The starting design is an 87-residue minibinder that lays a strand between stretches of its target's backbone, with helices resting alongside. The target is a 4'-phosphopantetheinyl transferase family protein from Cytobacillus praedii. All structures and binding outcomes here are computed; none comes from an assay.

Target sequence: MMIERYKRSIISKLFVKIILEKYYKMNTKEINIVRDQYGKPFLTKQNMELNLYFNISHSGEWVVCAFSDCEIGIDIEKIDTYSPKIAKRFFSHNEYNTFLEKSGRERDRCFFDIWTLKESYVKALGKGLSVPFRSFSFSFNDNTITLRSDIEKSHWFFKQYEITSDYCLSLCARANDFPLNLKKIALSE

Starting design: MDSRFRIFKRRRREDDDDDDEDFREFLRRLREALKKVMKDGGDTRFDVFLFELDEVEGFITWDKVFEYLYEFFGNDDDDDDDDDDYR

Backbone model:
């Protein structure tokens, strides 16, 4: 798979190069990919480690990719059929009550709003952390999203974006300077 | 992967000239699209890219682009490859 390895390298480096030039305001010609003792890649320049976090999610017709120099998580879900038993099993008491107070399409949206928030949070915490969905709780006040957790004391920020009325999209990050607009990639002639 | 793999590669080689041109054109269009959206970036420490999947498949599909990014970053959400899990 020499051709596929070649294409993979070119495409991945294209994203990395353009993004790192913005975050570190430097020439990225000599950014190196180095693997640790477990095979995990990380980026260096002249032996200095560069931070670049990546997270991706796909639902229906959309893919969203998030990059940052801090921990991030992103989740998108098309609003579709779901089992209400999942809400009973995985939502905190307060979240489940909020869900039950709604009906029809508002209840469906509430489910996926909470679900994408929880997924974005767990993804931002990373591979080595397992946090029960019921051990933390989201609440919504005056368009502000608040996380409460008995286990995690670190401060995380959340934002939701609307692509269309048929999707829920949540982003979790260590910083709160979220972009106003998503960067839609469209290939033109 | 013996003869099955060779047959697979043989079919790809017959398309390679057109595939190379298609890949270079795809890469050019992708680079220009990325440059365009990155010019509008503010001082934020985030870039969130949005891709609308096309039902019509081209030479390099968006699924392949995302597979390449998954493999590069090694995230659990994107990989069932046993090679990464063993290490």
């Amino acid at each position: 798979m020499m051709i596929e390895r070649y294409k993979r390298s070119i495409i991945s480096k294209l994203f990395v190069k353009i993004i790192l030039e913005k975050y570190y305001k430097m020439n990225t010609k000599e950014i190196n990919i180095v693997r640790d003792q477990y095979g995990k890649p990380f980026l260096t320049k002249q032996n200095m480690e560069l931070n670049l976090y990546f997270n991706i999610s796909h639902s229906g017709e959309w893919v969203v990719c998030a990059f940052s120099d801090c921990e991030i998580g992103i989740d998108i879900e098309k609003i579709d059929t779901y089992s209400p038993k999942i809400a009973k099993r995985f939502f905190s008491h307060n979240e489940y009550n909020t869900f039950l107070e709604k009906s029809g399409r508002e209840r469906d949206r509430c489910f996926f709003d909470i679900w994408t928030l929880k997924e974005s949070y767990v993804k931002a915490l990373g591979k080595g952390l397992s946090v029960p969905f019921r051990s933390f709780s989201f609440s919504f006040n005056d368009n502000t999203i608040t996380l409460r957790s008995d286990i995690e004391k670190s401060h995380w920020f959340f934002k939701q974006y609307e692509i269309t009325s048929d999707y829920c999209l949540s982003l979790c990050a260590r910083a709160n300077d979220f972009p106003l607009n998503l960067k839609k990639i469209a290939l033109s002639e | 992967m013996d003869s099955r793999f060779r047959i697979f590669k043989r079919r790809r080689r017959e398309d390679d000239d057109d595939d190379d041109e298609d890949f270079r054109e795809f890469l050019r269009r992708l680079r220009e699209a990325l440059k365009k959206v990155m010019k509008d970036g503010g001082d934020t420490r985030f870039d969130v890219f949005l891709f609308e999947l096309d039902e019509v498949e081209g030479f390099i599909t968006w699924d392949k682009v995302f597979e390449y990014l998954y493999e590069f970053f090694g995230n659990d959400d994107d990989d069932d490859d046993d090679d990464d899990d063993y290490r």

The binder's strand, Phe46 to Glu52, forms backbone hydrogen bonds with target Val63, Cys65 and Phe67 on one side and Lys183 and Ile185 on the other. Its first helix covers a hydrophobic patch that includes target Phe15, Ile18 and Leu187.

Trial 1 introduces F46N, E52N, Y86W and R87D, and predicted affinity rises. Binder Phe46 lies against target Ile72, Ala173 and Phe178. Asparagine covers less surface but hydrogen-bonds to target Ser68 and the backbone of Ala175 and Asp177, which suggests the site rewards polar partners. E52N removes a negative charge beside target Glu61, while binder positions 86 and 87 make no lasting contact before or after. The credit cannot be divided, and all four mutations pass into the current lead.

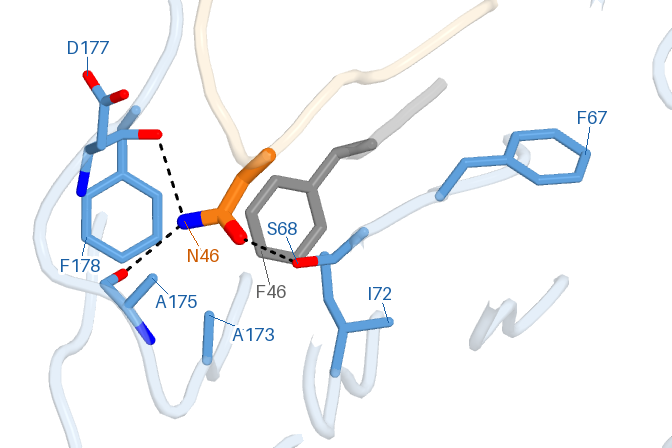
F46N among target Ser68, Ile72, Ala175 and Asp177, with the old side chain gray, the new one orange and target residues blue. Each close-up shows one of several predicted models, with close polar atoms joined by dashes; the discussion ignores those that don't recur across predictions.

In trial 2, L27Q, L34E, T44V and N52L appear to compromise predicted binding severely. Binder Leu34 touches target Ile18 and Ile19, and glutamate gives up both. It gains a salt bridge to target Lys25, but a charge beside this hydrophobic patch is probably costly. Binder positions 44 and 52 keep their partners, and position 27 loses only glancing contacts.

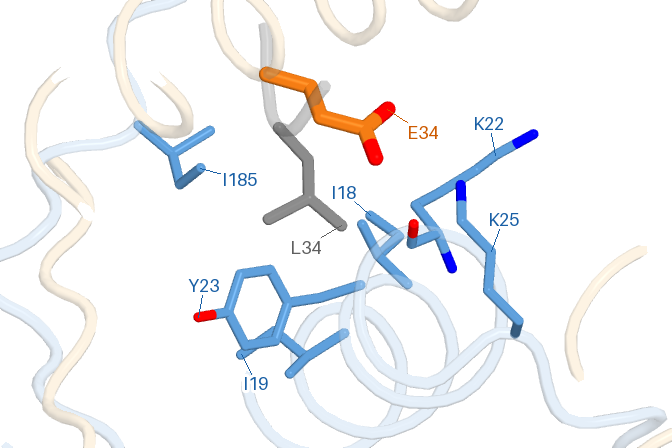
L34E beside target Ile18, Ile19, Lys22 and Lys25.

For trial 3's L50A and L69G variant, computed affinity improves. Binder Ala50 keeps the strand pairing and the contact with target Trp62, while shedding leucine's contacts with target Ile163, Leu182 and Lys184. Binder Gly69 gives up target Ile10 and Lys13 and only grazes Leu14. Smaller residues may let the binder settle, since its Phe66 and Phe72 gain contacts, though the cause is uncertain. Both mutations join the current lead.

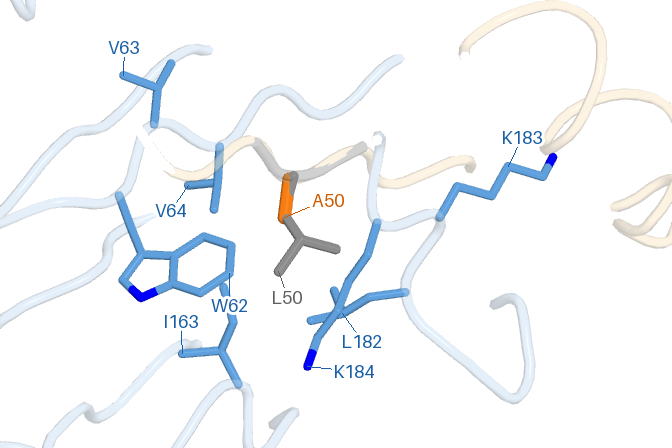
L50A with target Trp62, Ile163, Leu182 and Lys184.

I'd call trial 4, L53F with D82N, a predicted loss for binding. Binder Phe53 retains leucine's neighbours, target Arg8, Ile11, Glu61 and Val63, and also reaches His58 and Trp62. The added contact brings no net benefit, perhaps because the ring is too bulky here. Binder position 82 remains marginal.

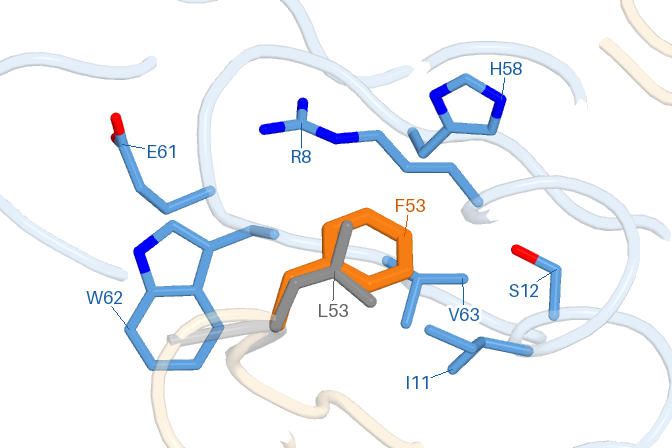
L53F among target Arg8, Ile11, His58 and Trp62.

When trial 5 puts V37L, F51Q, D77S and D84G into the binder, modelled affinity falls. Binder Phe51 sits among target Ile11, Phe15, Ile185 and Leu187. Glutamine loses Ile11 and Leu187 and is probably too polar for this cluster. D77S also removes contacts with target Val34 and Arg35, so the blame may be shared. Binder Gly84 gains a hydrogen bond to that arginine, and Leu37 keeps valine's partners.

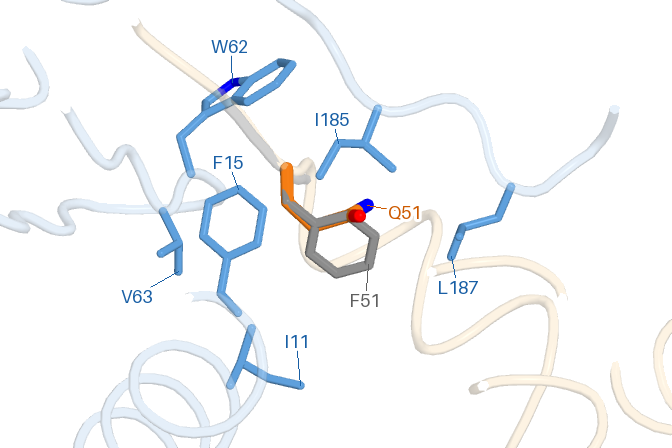
F51Q with target Ile11, Phe15, Ile185 and Leu187.

With R29K and L34A in place in trial 6, the binder is predicted to bind about as well as the current lead. Binder position 29 grazes target Leu187 either way. Alanine at 34 surrenders leucine's close fit against target Ile18, Ile19 and Lys22, which suggests that lost bulk alone does not explain trial 2. Neither mutation is kept.

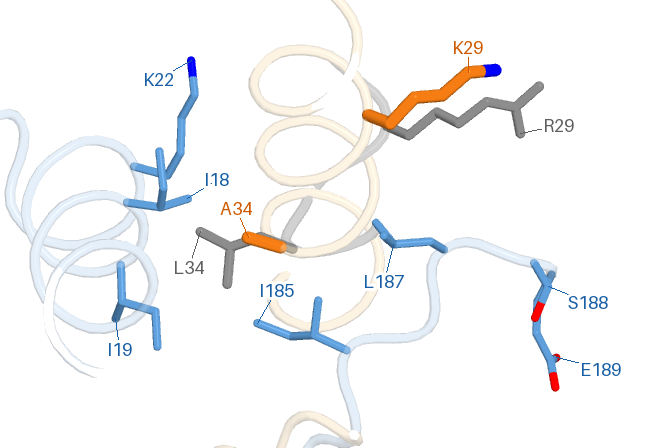
L34A and R29K near target Ile18, Lys22, Ile185 and Leu187.

Trial 7 introduces N46D, V56A and N75A, and predicted affinity drops. Binder Asp46 still bonds to target Ser68 but loses the hydrogen bonds to the backbone of Ala175 and Asp177. Unlike asparagine, a carboxylate cannot donate to backbone carbonyls, which is a likely reason. Binder Ala56 settles against target Ile11 and position 75 loses a faint contact, but the whole pose shifts, making any single cause uncertain.

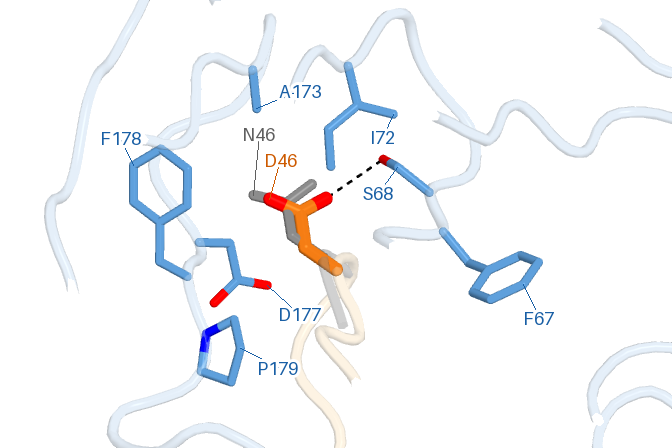
N46D beside target Ser68, Ile72, Asp177 and Phe178.

In trial 8, R45E, L53I, D76N and D78A appear neutral for predicted binding. R45E turns a salt bridge with target Asp69 into a pairing of like charges, and the aspartate mutations remove bridges to target Lys17 and Lys13. Binder Ile53 keeps target Ile11 and Glu61 while losing Arg8 and Val63. These salt bridges seem to be worth little, unless the changes offset one another. The current lead stands.

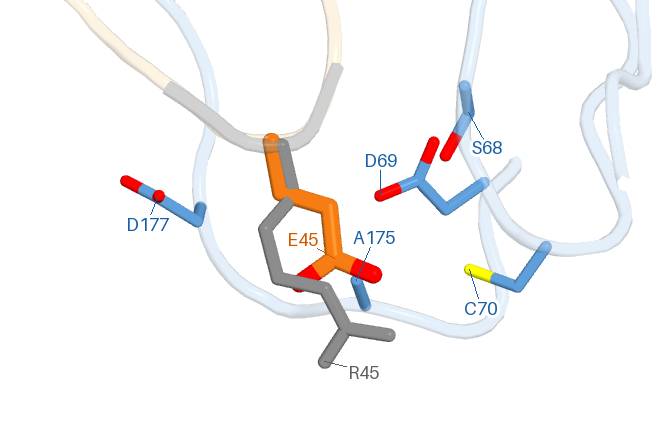
R45E near target Asp69, Ala175 and Asp177.

For trial 9's R29Q, E57K and D77S variant, computed affinity declines. Binder positions 29 and 57 have only faint contacts to begin with. The clearer loss is binder Asp77's contact with target Val34 and its hydrogen bond to the backbone of Arg35. D77S also features in trial 5's decline, though it is never tested alone.

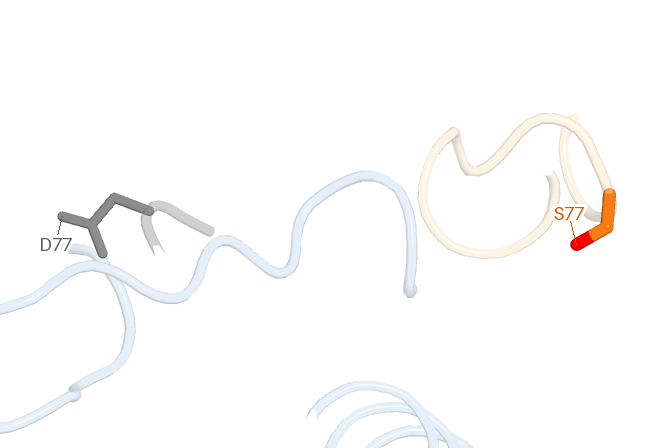
D77S, with the old binder laid onto the new pose and no target residue near enough to draw.

I'd call trial 10, with R45Q, F59M, E71T and D76N, a setback for predicted binding. The salt bridges to target Asp69 and Lys17 go, but trial 8 tolerates that. Suspicion therefore leans toward F59M, which trades a ring resting on target Leu187 for a flexible chain that hardly reaches it. Binder position 71 stays off the interface.

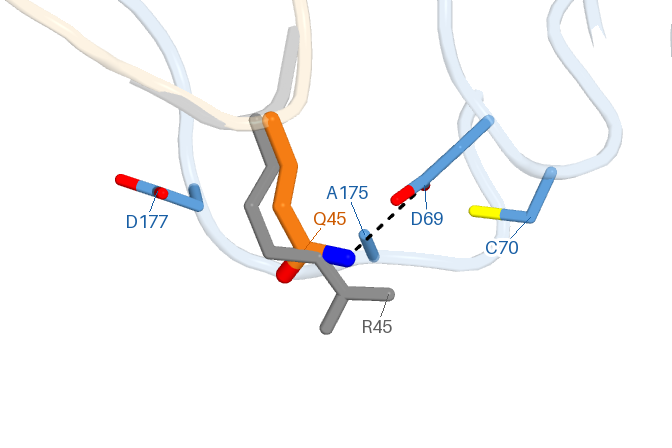
R45Q with target Asp69, Cys70, Ala175 and Asp177.

When trial 11 puts D78Q and D81W into the binder, modelled affinity holds. Binder Gln78 loses the salt bridge to target Lys13, while Trp81, replacing a barely engaged aspartate, nestles against target Ser12, Lys13, Ile33 and Ile56. Gain and loss may cancel, or this acidic tail may contribute little. Neither mutation is carried forward.

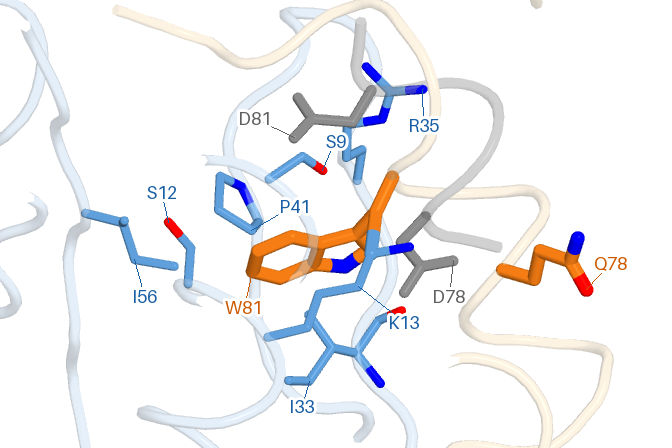
D81W and D78Q near target Ser12, Lys13, Ile33 and Ile56, with the old binder laid onto the new pose.

With A33G, L53I and F73L in place in trial 12, the binder is expected to bind better. Binder Leu73 leaves target Ile10, keeps Lys13 and picks up Leu14 and Lys17, possibly a better fit along that helix. Binder Ile53 narrows its contacts as in trial 8, and position 33 remains peripheral, although Phe23, Arg29 and Arg31 on the same helix gain contacts. No mutation is isolated, and all three enter the current lead.

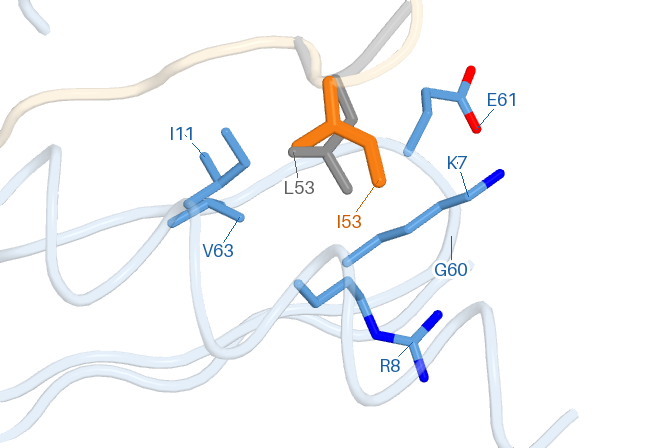
L53I among target Arg8, Ile11, Glu61 and Val63.

Trial 13 introduces I7F and R45P, and predicted affinity holds steady. Binder position 7 stays clear of the target. Proline at 45 gives up the salt bridge to target Asp69 and the backbone hydrogen bond to Asp177, further evidence that the arginine is dispensable. The current lead is unchanged.

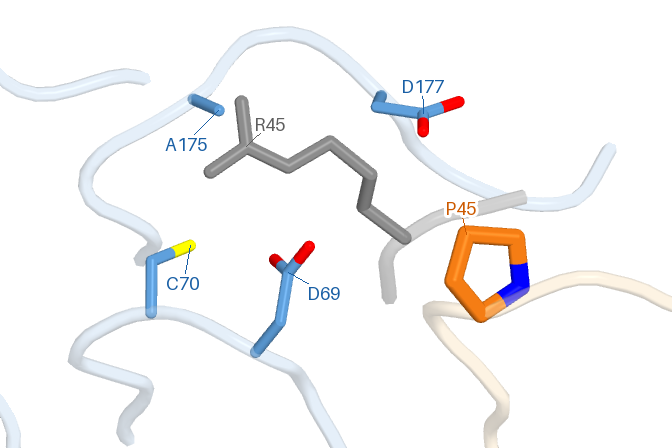
R45P beside target Asp69, Ala175 and Asp177.

In trial 14, I7F, T44E and F51L appear to weaken predicted binding. Binder Leu51 keeps target Phe15 and Leu187 but loses Ile11 and Ile185, so a smaller hydrophobic residue may not span the cluster. Binder Phe7 again makes no contact. Binder Glu44 keeps threonine's neighbours, though its charge next to target Asp177 could also hurt.

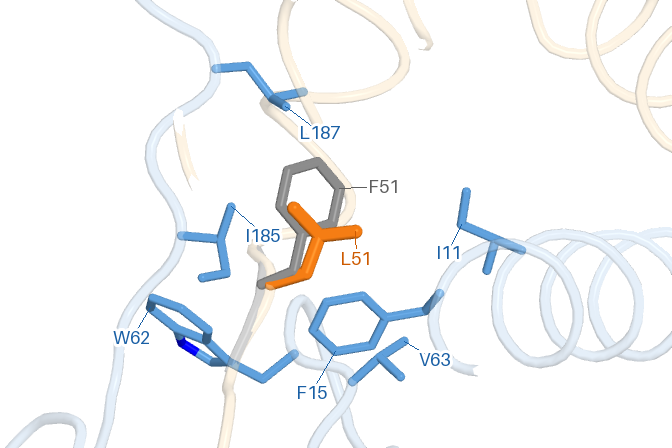
F51L among target Ile11, Phe15, Ile185 and Leu187.

For trial 15's R31N, L34E, R45Q and D84H variant, computed affinity declines sharply. Binder Glu34 now lies against target Ile18 and Ile185, loses Ile19 and has no salt bridge. A second large drop involving L34E, set against the tolerated alanine, points to misplaced charge. R31N and R45Q also remove bridges to target Glu21 and Asp69, while binder His84 finds target Trp115.

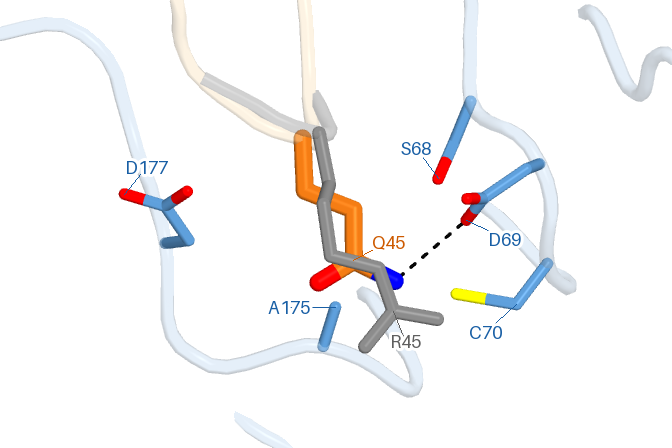
R45Q near target Ser68, Asp69 and Asp177.

I'd call trial 16, D20K with M38K, neutral for predicted binding. Binder position 20 has no lasting contact in either form. Binder Lys38 loses methionine's contact with target Tyr23, apparently a minor one. Neither mutation is retained.

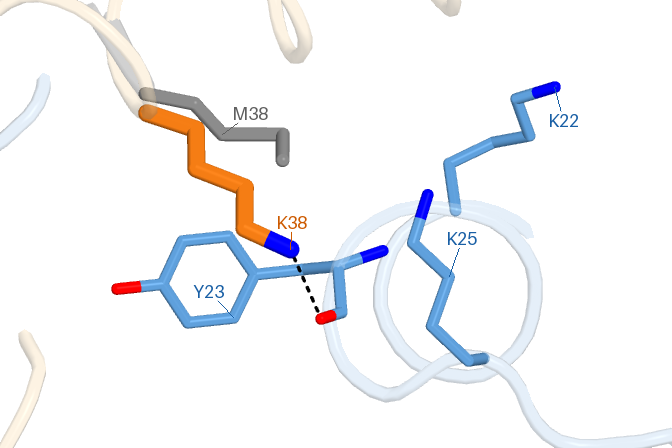
M38K with target Lys22, Tyr23 and Lys25.

When trial 17 puts N46E, F49W and I53L into the binder, modelled affinity falls. Binder Glu46 loses the hydrogen bonds to target Ser68 and Ala175, though it gains one to Phe178; as in trial 7, an acid seems a poor substitute for the amide. Binder Trp49 adds bulk without new partners. I53L restores contacts with target Arg8 and Val63 but undoes part of trial 12, so any of the three could contribute.

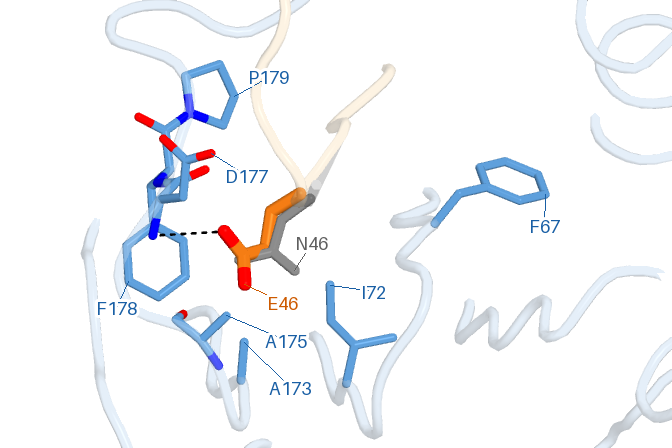
N46E among target Ile72, Ala175, Asp177 and Phe178.

With R29L, F51H and E55Q in place in trial 18, the binder is predicted to bind far worse. Binder His51 gains a hydrogen bond to the backbone of target Ile185 but loses hydrophobic contact with that residue and Ile11, again suggesting that polarity suits this cluster poorly. R29L also removes a hydrogen bond to the backbone of target Leu187, while binder Gln55 preserves glutamate's contacts.

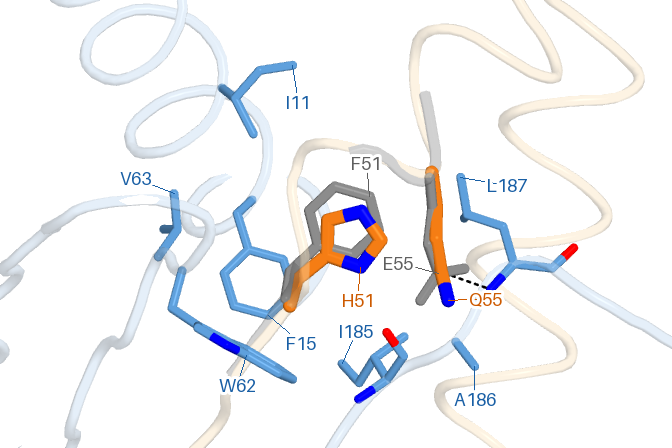
F51H and E55Q with target Ile11, Phe15, Ile185 and Leu187.

The best design is the one from trial 12, carrying A33G, F46N, L50A, E52N, L53I, L69G, F73L, Y86W and R87D. It is predicted to bind far better than the start, and its interface is modelled with confidence.

Final design: MDSRFRIFKRRRREDDDDDDEDFREFLRRLREGLKKVMKDGGDTRNDVFAFNIDEVEGFITWDKVFEYGYEFLGNDDDDDDDDDDWD

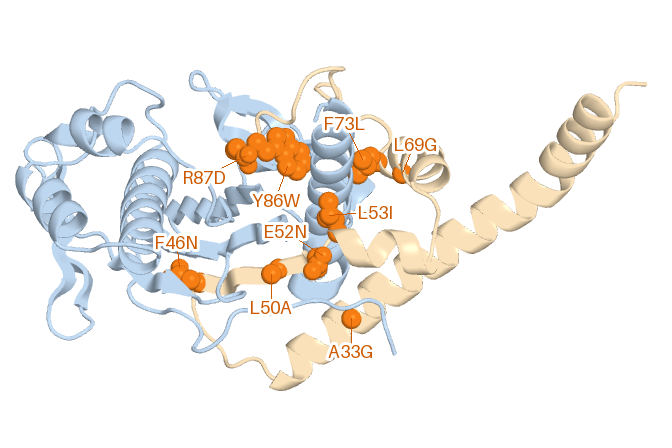
The whole final complex, with the target pale blue, the binder pale orange and side chains that differ from the start as orange spheres.

The predictions favor a binder built around backbone pairing from positions 46 to 53. They prefer asparagine at 46, where it can hydrogen-bond to target Ser68 and the backbone around Asp177, and phenylalanine at 51, spanning target Ile11, Phe15, Ile185 and Leu187. The best design also has phenylalanine at 49, a small residue at 50, an uncharged one at 52 and an aliphatic one at 53. On the binder's helices, the predictions favor a nonpolar residue at 34 beside target Ile18, and more tentatively phenylalanine at 59 and leucine at 73.

They disfavor glutamate at binder position 34, acids at 46, polar or smaller residues at 51 and an aromatic ring at 53, while the salt bridges from 45, 76 and 78 appear expendable. Because every trial combines mutations, each preference is an inference, firmest where it recurs, at binder positions 34, 46 and 51.